Target sequence, ferrous iron transport protein A from an Ignavibacteria bacterium: MSLTEAYPEKKLRIVEIRSGREARRKLNAMGLHIDDFIIKLNSSKNGPVLLKNAFQDSQILAIGHNLAQKIFVEYE

Starting antibody Fv, each chain numbered sequentially: VH: EVQLQQSGAELVRPGALVKLSCKASGFTFTDHSMHWVKQRPEQGLEWIGWIFPEYQIQIYDPRFRGKASITADTSSNTAYLQLSSLTSEDAAVYYCATAGEDPPHTLAYWGQGTTLTVSA VL: DIQMTQSPSSLFASLGGKVTITCKASQDIKKFLAWFQHKPGKGPRLLIHYASTLQPGIPSRFSGSGSGRDYSFSISNLEPEDIATYYCLQNADGRTFGGGTKLEIK

Predicted complex (target, then binder):
Amino acid sequence: MSLTEAYPEKKLRIVEIRSGREARRKLNAMGLHIDDFIIKLNSSKNGPVLLKNAFQDSQILAIGHNLAQKIFVEYE
Amino acid sequence: EVQLQQSGAELVRPGALVKLSCKASGFTFTDHSMHWVKQRPEQGLEWIGWIFPEYQIQIYDPRFRGKASITADTSSNTAYLQLSSLTSEDAAVYYCATAGEDPPHTLAYWGQGTTLTVSA
Amino acid sequence: DIQMTQSPSSLFASLGGKVTITCKASQDIKKFLAWFQHKPGKGPRLLIHYASTLQPGIPSRFSGSGSGRDYSFSISNLEPEDIATYYCLQNADGRTFGGGTKLEIK
Repeated sequence: MSLTEAYPEKKLRIVEIRSGREARRKLNAMGLHIDDFIIKLNSSKNGPVLLKNAFQDSQILAIGHNLAQKIFVEYE
Repeated sequence: EVQLQQSGAELVRPGALVKLSCKASGFTFTDHSMHWVKQRPEQGLEWIGWIFPEYQIQIYDPRFRGKASITADTSSNTAYLQLSSLTSEDAAVYYCATAGEDPPHTLAYWGQGTTLTVSA
Repeated sequence: DIQMTQSPSSLFASLGGKVTITCKASQDIKKFLAWFQHKPGKGPRLLIHYASTLQPGIPSRFSGSGSGRDYSFSISNLEPEDIATYYCLQNADGRTFGGGTKLEIK
């Protein structure tokens, strides 16, 4: 499912990023990679997604709606 | 059945530190957020924050940053609320709450509350 | 930071009557709003989530509605057990309780 559809406060793993090279580079620069474990912090489906990486010293990351739609996750 | 068993009443002095506990059973503790809520009769309910126990990730309401510290011990299925530099404003009933296996926005399960009294 | 304004702060009503409580959010919370009943000496009881969805075991005389920033909660056919304080809670981003509504029944 896309990151925008996922429940907050659940274990998520990034399984796919359906975007071009430039969007992938932006996510990698934010510290987000395929197979990372994350937790979504907010319930919004049509706005920015707030999240933390499970195992990194953690800043809250804000992902714009359009980019979040291209990030695919699974519940763990 | 989901149960949240909180520690007993506390009487503390101003400036002290206290640690309240909430022992969980009936769901997978590591997989769900645990929330803390403050209740004062004239101010109603105030959300303090939550922890996700497996990742030890905490989120706080800005009004409680520097006051509250939420931790969890996954070996004992227990969440903790630590309150520092206590004042009369901290005297309240404190609840823990969780959705358990329910969707996270449902906060369906609550502990019995712990009364904190701060003496002069 | 999402603020919740709950009205009224207190109510008197008659048995068998109907009351309505409102909550207004400082921004669009997209129906991520719950309603709780709180009685002294007990933890709060979740009645409604996602603005209008009743929790299992909650009587249908409790109802919720709304969208955007504006939400309503109603109790019909009031019973003595409904004496409590009621709170809305936004769960769109963090959590914010409304100020509460104390319901008294004659």

The site comprised the target loop from Tyr7 to Lys11, strand residues Ile39 and Lys52, and the loops around Leu41, Ser43 and Phe55. The heavy chain covered most of it, while the light chain reached target Glu9, Asn42 and Ser43. All structures and binding effects were computed rather than measured. Each candidate was compared with the baseline, the best design up to that point.

## Heavy Y55R

Heavy Tyr55, in CDR-H2, lay against target Lys11, Ala54 and Phe55. Carrying Y55R, the modelled complex appeared far less stable than the baseline. No reliable pose emerged. Arginine probably suited this largely nonpolar patch poorly, and would have brought positive charge near target Lys11.

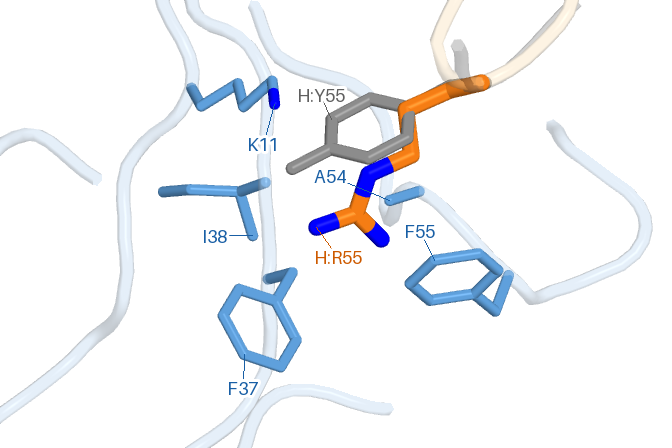
Heavy Y55R overlaid on the earlier pose near target Lys11, Ala54 and Phe55, with the old side chain gray, the new one orange and target residues blue. In every panel, a dashed line is a polar contact in that particular model; the discussion ignores those that don't recur across predictions.

## Heavy Y55A

Y55A replaced the same ring with a methyl group. Checked in silico, it looked like a large downgrade. The candidate could not be placed with confidence; alanine was presumably too small to cover the patch.

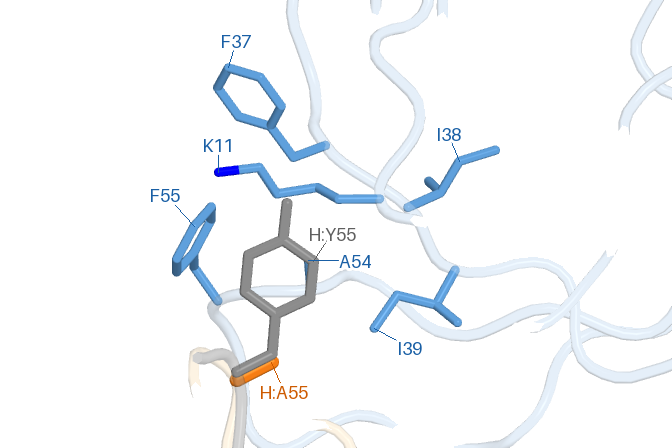
Heavy Y55A near target Lys11, Ile39, Ala54 and Phe55.

## Heavy F52L/light R95T

Heavy Phe52 rested on target Glu9, Lys11 and Ile39, and light Arg95, in CDR-L3, formed a salt bridge with that glutamate. F52L/R95T seemed to diminish predicted affinity sharply, and left the pose uncertain. Losing either the aromatic face or the charge pair could have been responsible.

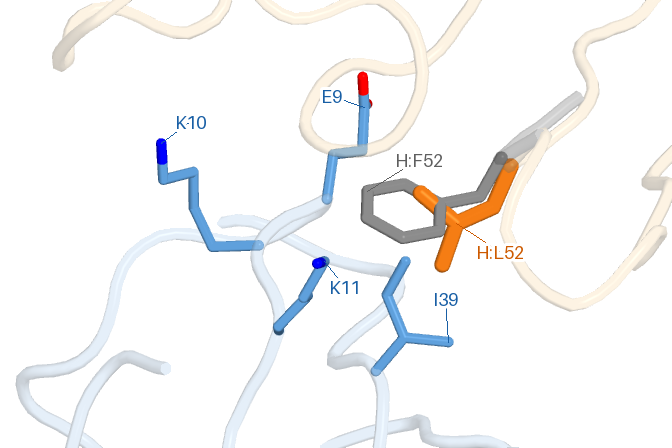
Heavy F52L overlaid on the earlier pose beside target Glu9, Lys10, Lys11 and Ile39.

## Heavy Y55F/H105N

Y55F removed the hydroxyl from the ring lying on target Lys11, Ala54 and Phe55, while H105N replaced a CDR-H3 histidine that touched target Tyr7. The predicted result was an improvement, and the pair entered the baseline.

Heavy Phe55 kept the tyrosine's partners and added target Ile39, whereas heavy Asn105 made no lasting contact. Heavy Phe52 gained target Lys10, and heavy Asp31 lost its salt bridge to target Lys11. A less polar ring plausibly fitted better beside isoleucine, although neither substitution was tested alone.

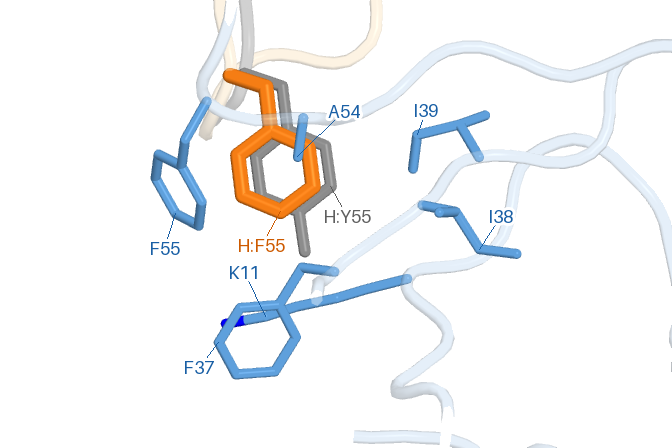
Heavy Y55F among target Lys11, Phe37, Ile39, Ala54 and Phe55.

## Heavy S33N/P104N

Heavy Ser33, in CDR-H1, hydrogen-bonded to target Glu9, and heavy Pro104 leaned on target Tyr7 and Lys10. According to the model, S33N/P104N likely weakened binding greatly. No dependable pose was found. Asparagine may have crowded the glutamate, or losing proline may have loosened CDR-H3.

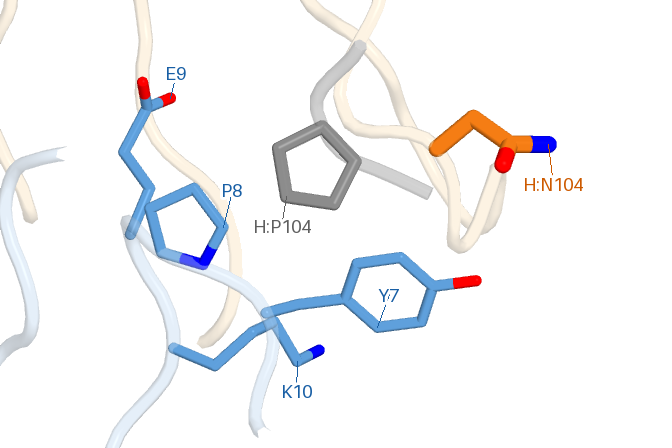
Heavy P104N overlaid on the earlier pose beside target Tyr7 to Lys10.

## Light F32T/N91G

Light Phe32 lay against target Ser43, with which light Asn91 made a backbone hydrogen bond. With F32T/N91G, the computed complex appeared much less stable than the baseline. Light Thr32 only grazed the serine, and light Gly91 held no persistent contact. The smaller residues probably left this target loop unsupported, and flexible glycine may have disturbed the bonding geometry.

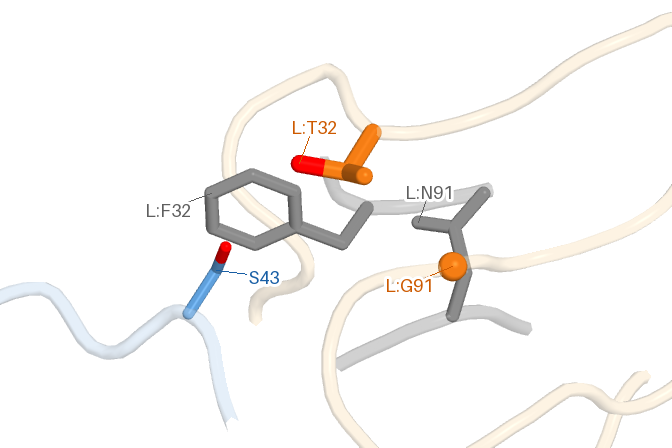
Light F32T/N91G beside target Ser43.

## Heavy D31S/light N91R

Heavy Asp31 by now only brushed target Lys10, while light Asn91 retained its backbone bond with target Ser43. In silico, D31S/N91R looked like a severe downgrade, with no credible pose. Given the aspartate's marginal role, a bulky arginine disrupting the Ser43 contact was the likelier, though unisolated, cause.

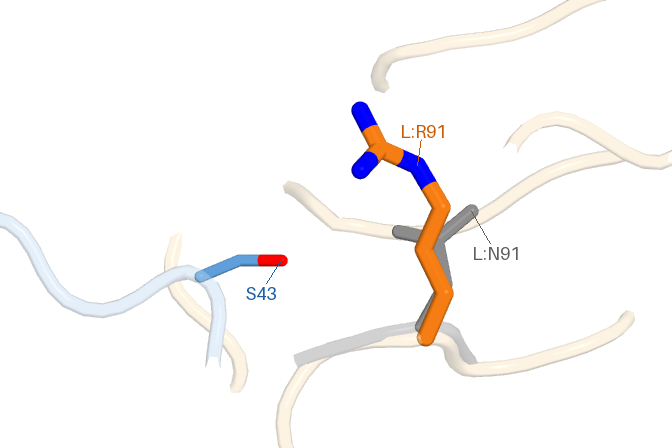
Light N91R overlaid on the earlier pose near target Ser43.

## Heavy F52D/P104K

Heavy Phe52 spanned target Glu9, Lys10, Lys11 and Ile39, and heavy Pro104 met target Tyr7 and Lys10. F52D/P104K seemed to reduce predicted affinity greatly.

The pose shifted, with heavy Asp52 forming a salt bridge to target Lys52 and heavy Lys104 bonding to the target Glu76 backbone. Heavy Ser33 and His35 lost their hydrogen bonds to target Glu9, and light Arg95 came close to the like charge of target Lys10. The new polar contacts apparently could not repay the loss of the original arrangement.

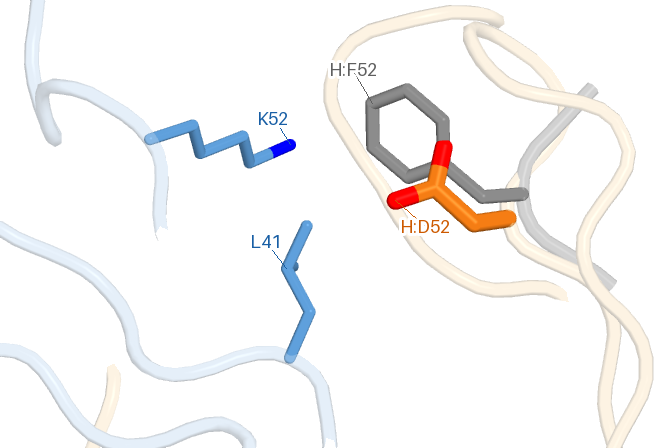
Heavy F52D near target Leu41 and Lys52, with the old binder overlaid on the new pose.

## Heavy D31Q/light D93N

Both aspartates were peripheral, heavy Asp31 skimming target Lys10 and light Asp93 skimming target Asn42 and Leu50. On balance, D31Q/D93N was a predicted improvement, and both substitutions were carried forward.

Light Asn93 settled against target Asn42, and heavy Ile57 gained target Ile39. Heavy Gln31 made only glancing contact with target Lys10, Lys11 and Glu76. Neutral amides may have been cheaper to shield from water than carboxylates lacking firm partners, but their separate contributions were unresolved.

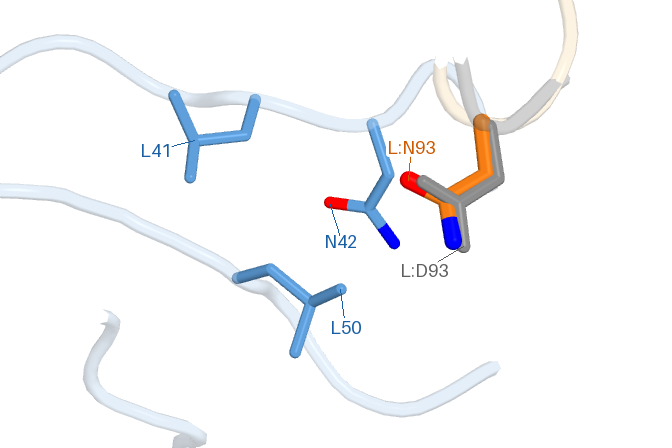
Light D93N beside target Leu41, Asn42 and Leu50.

## Light R95G

R95G removed the light-chain side chain that paired with target Glu9. The model indicated that it likely diminished binding. Light Gly95 had no stable contact with the target. Made alone, this substitution suggested that the salt bridge contributed, although added loop flexibility may also have mattered.

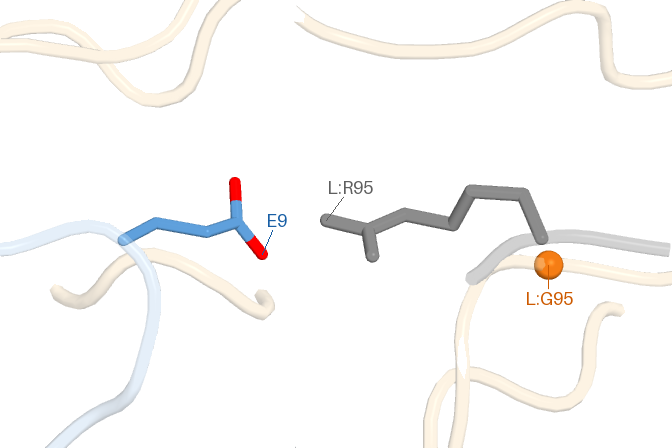
Light R95G near target Glu9.

## Heavy S33R/F55I

Heavy Ser33 hydrogen-bonded to target Glu9, and heavy Phe55 covered target Lys11, Phe37, Ile39 and Ala54. Bearing S33R/F55I, the modelled complex appeared far less stable than the baseline. No convincing pose resulted. Despite its complementary charge, arginine may have been too large for the serine's place, though the branched isoleucine could also have fitted badly.

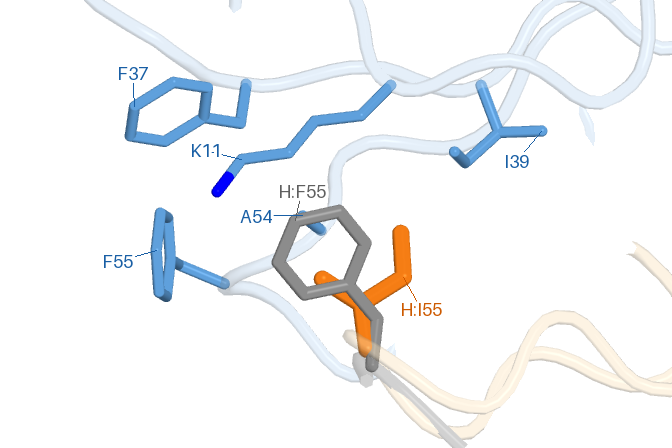
Heavy F55I overlaid on the earlier pose near target Lys11, Phe37, Ile39, Ala54 and Phe55.

## Heavy Q58L/light R95T

Heavy Gln58 made a backbone hydrogen bond with target Lys52, and light Arg95 paired with target Glu9. Assessed computationally, Q58L/R95T looked like a major downgrade, and its pose was unresolved. Leucine could in principle have kept a backbone bond, so the lost salt bridge probably contributed. The drop exceeded that of R95G, however, implying a further cost from threonine or leucine.

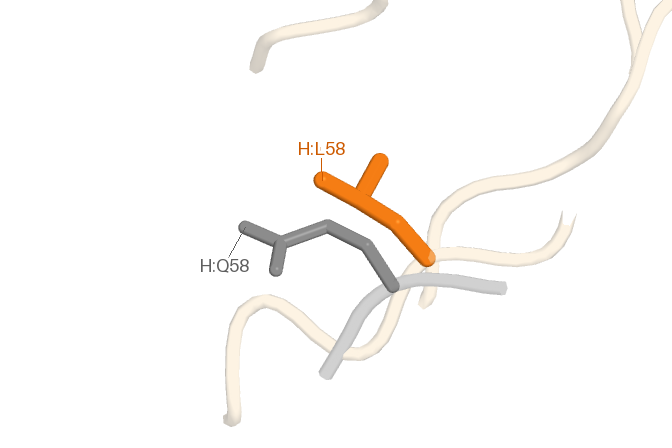
Heavy Q58L, with no target residue close enough to be drawn.

## Light K30E

Light Lys30, in CDR-L1, had no regular contact with the target. K30E seemed to enhance predicted affinity and joined the baseline.

Light Glu30 nestled against target Ser44 and Asn46, hydrogen-bonding to both and to the backbone of target Lys45. A carboxylate can accept bonds from hydroxyl and amide groups, which lysine cannot, and the charge reversal may also have relieved repulsion from target Lys45.

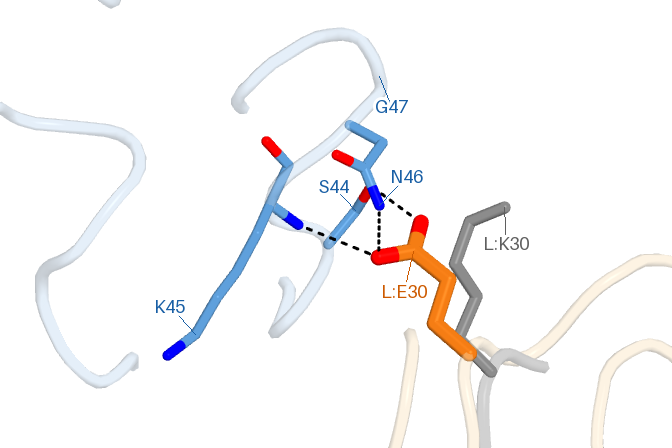
Light K30E beside target Ser44, Lys45, Asn46 and Gly47.

## Heavy I59P/P104V

Heavy Ile59 lay on target Leu41, and heavy Pro104 on target Tyr7, Glu9 and Lys10. Overall, I59P/P104V was a predicted setback.

Heavy Pro59 lost the leucine, heavy Val104 kept only the tyrosine, and the bond between heavy Gln58 and target Lys52 disappeared. New hydrogen bonds, from the heavy Asp102 backbone to target Lys10 and from heavy Asn105 to target Glu9, apparently did not compensate. The new proline may have distorted the neighbouring backbone as well as removing hydrophobic contact.

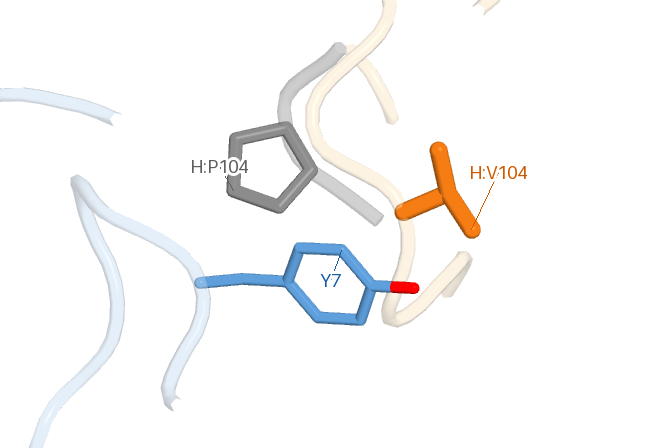
Heavy P104V near target Tyr7, with the old binder overlaid on the new pose.

## Heavy G100Y/E101S

Neither heavy Gly100 nor heavy Glu101, in CDR-H3, consistently touched the target. Judging by the model, G100Y/E101S likely had little effect on binding, and the baseline was retained.

The new residues also stayed clear. Heavy Asn105 gained contact with target Pro8 and bonded to its backbone, while heavy Pro103 lost target Tyr7 and heavy Pro104 lost target Glu9 and Lys10. These changes may have roughly cancelled.

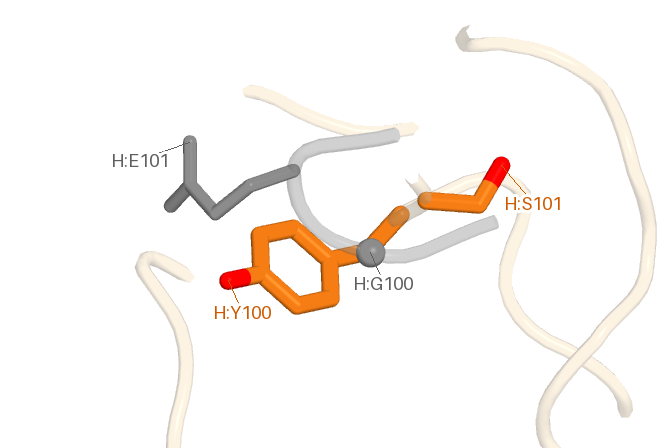
Heavy G100Y/E101S, with no target residue near enough to be drawn.

## Heavy F55L/light F32Y

Heavy Phe55 contacted target Lys11, Ile39, Ala54 and Phe55, and light Phe32 rested on target Ser43. Carrying F55L/F32Y, the computed complex appeared about as stable as the baseline, which remained unchanged.

Heavy Leu55 kept all those partners except target Phe55. Light Tyr32 preserved its packing and added a hydrogen bond to the target Ser43 backbone. Either both substitutions were tolerated or a gain offset a loss.

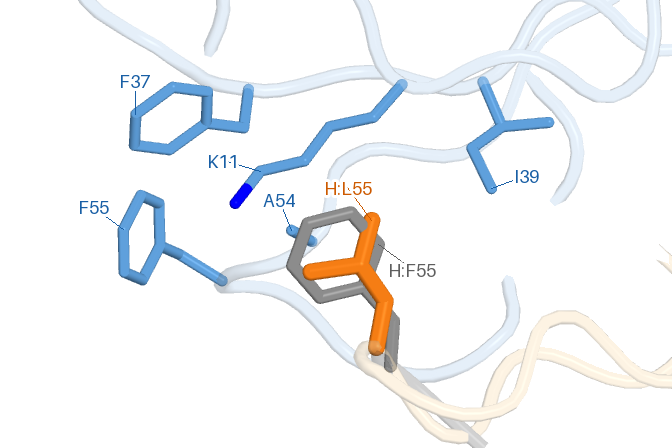
Heavy F55L among target Lys11, Phe37, Ile39, Ala54 and Phe55.

## Heavy W50H/light N93I

Heavy Trp50 stretched across target Glu9, Ile39 and Leu41, while light Asn93 touched target Asn42. Checked in silico, W50H/N93I looked like a substantial downgrade.

Heavy His50 hydrogen-bonded to the glutamate but reached neither hydrophobic residue, whereas light Ile93 still met target Asn42. Contact between the heavy and target Phe55 residues was lost, as was the bond from heavy Gln58 to target Lys52. Losing the broad indole surface was the more plausible cause, though it was not tested separately.

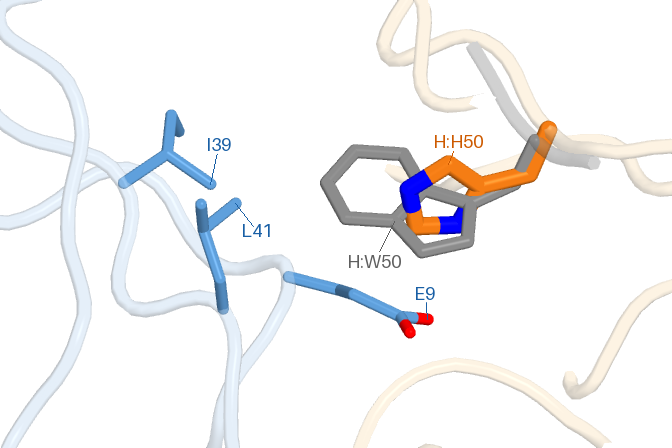
Heavy W50H beside target Glu9, Ile39 and Leu41.

## The resulting design

The best design combined heavy D31Q/Y55F/H105N with light K30E/D93N. It was predicted to bind far better than the starting antibody, with a confidently modelled interface.

Final sequence: VH: EVQLQQSGAELVRPGALVKLSCKASGFTFTQHSMHWVKQRPEQGLEWIGWIFPEFQIQIYDPRFRGKASITADTSSNTAYLQLSSLTSEDAAVYYCATAGEDPPNTLAYWGQGTTLTVSA VL: DIQMTQSPSSLFASLGGKVTITCKASQDIEKFLAWFQHKPGKGPRLLIHYASTLQPGIPSRFSGSGSGRDYSFSISNLEPEDIATYYCLQNANGRTFGGGTKLEIK

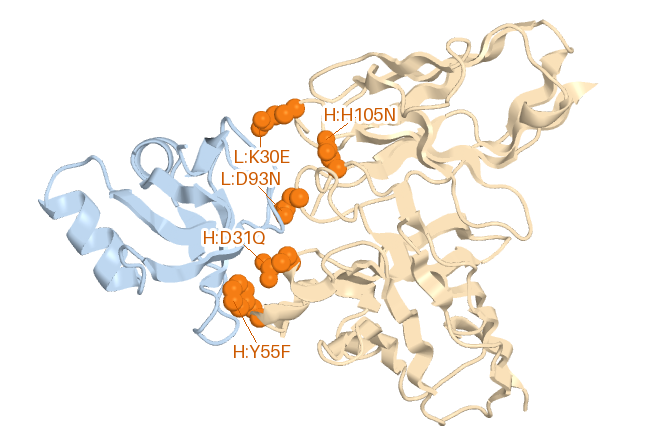
The final complex, with the target pale blue, the binder pale orange and side chains differing from the start as orange spheres.

## What the predictions favored

The predictions favored surrounding target Glu9 with a small hydrogen-bond donor at heavy Ser33, another donor at heavy His35 and a positive charge at light Arg95. Alongside, they favored broad aromatic faces at heavy Trp50 and Phe52, with heavy Ile57 and Ile59 completing the cover over target Ile39 and Leu41. Heavy position 55 suited a sizeable hydrophobic side chain, with phenylalanine retained and leucine apparently tolerated. Heavy Glu54 paired with target Lys11, and heavy Pro103 and Pro104 lay on target Tyr7.

For the target loop from Asn42 to Asn46, the preferred light chain offered a carboxylate at position 30, an aromatic ring at 32, backbone hydrogen bonds from Asn91 and Ala92, and a neutral amide at 93.

The clearest changes to avoid were arginine or alanine at heavy 55 and removal of light Arg95. On the weaker evidence of paired substitutions, the predictions also disfavored enlarging heavy Ser33, replacing heavy Pro104 or light Asn91, and giving up hydrophobic cover at heavy 50, 52 or 59, even in exchange for new polar bonds.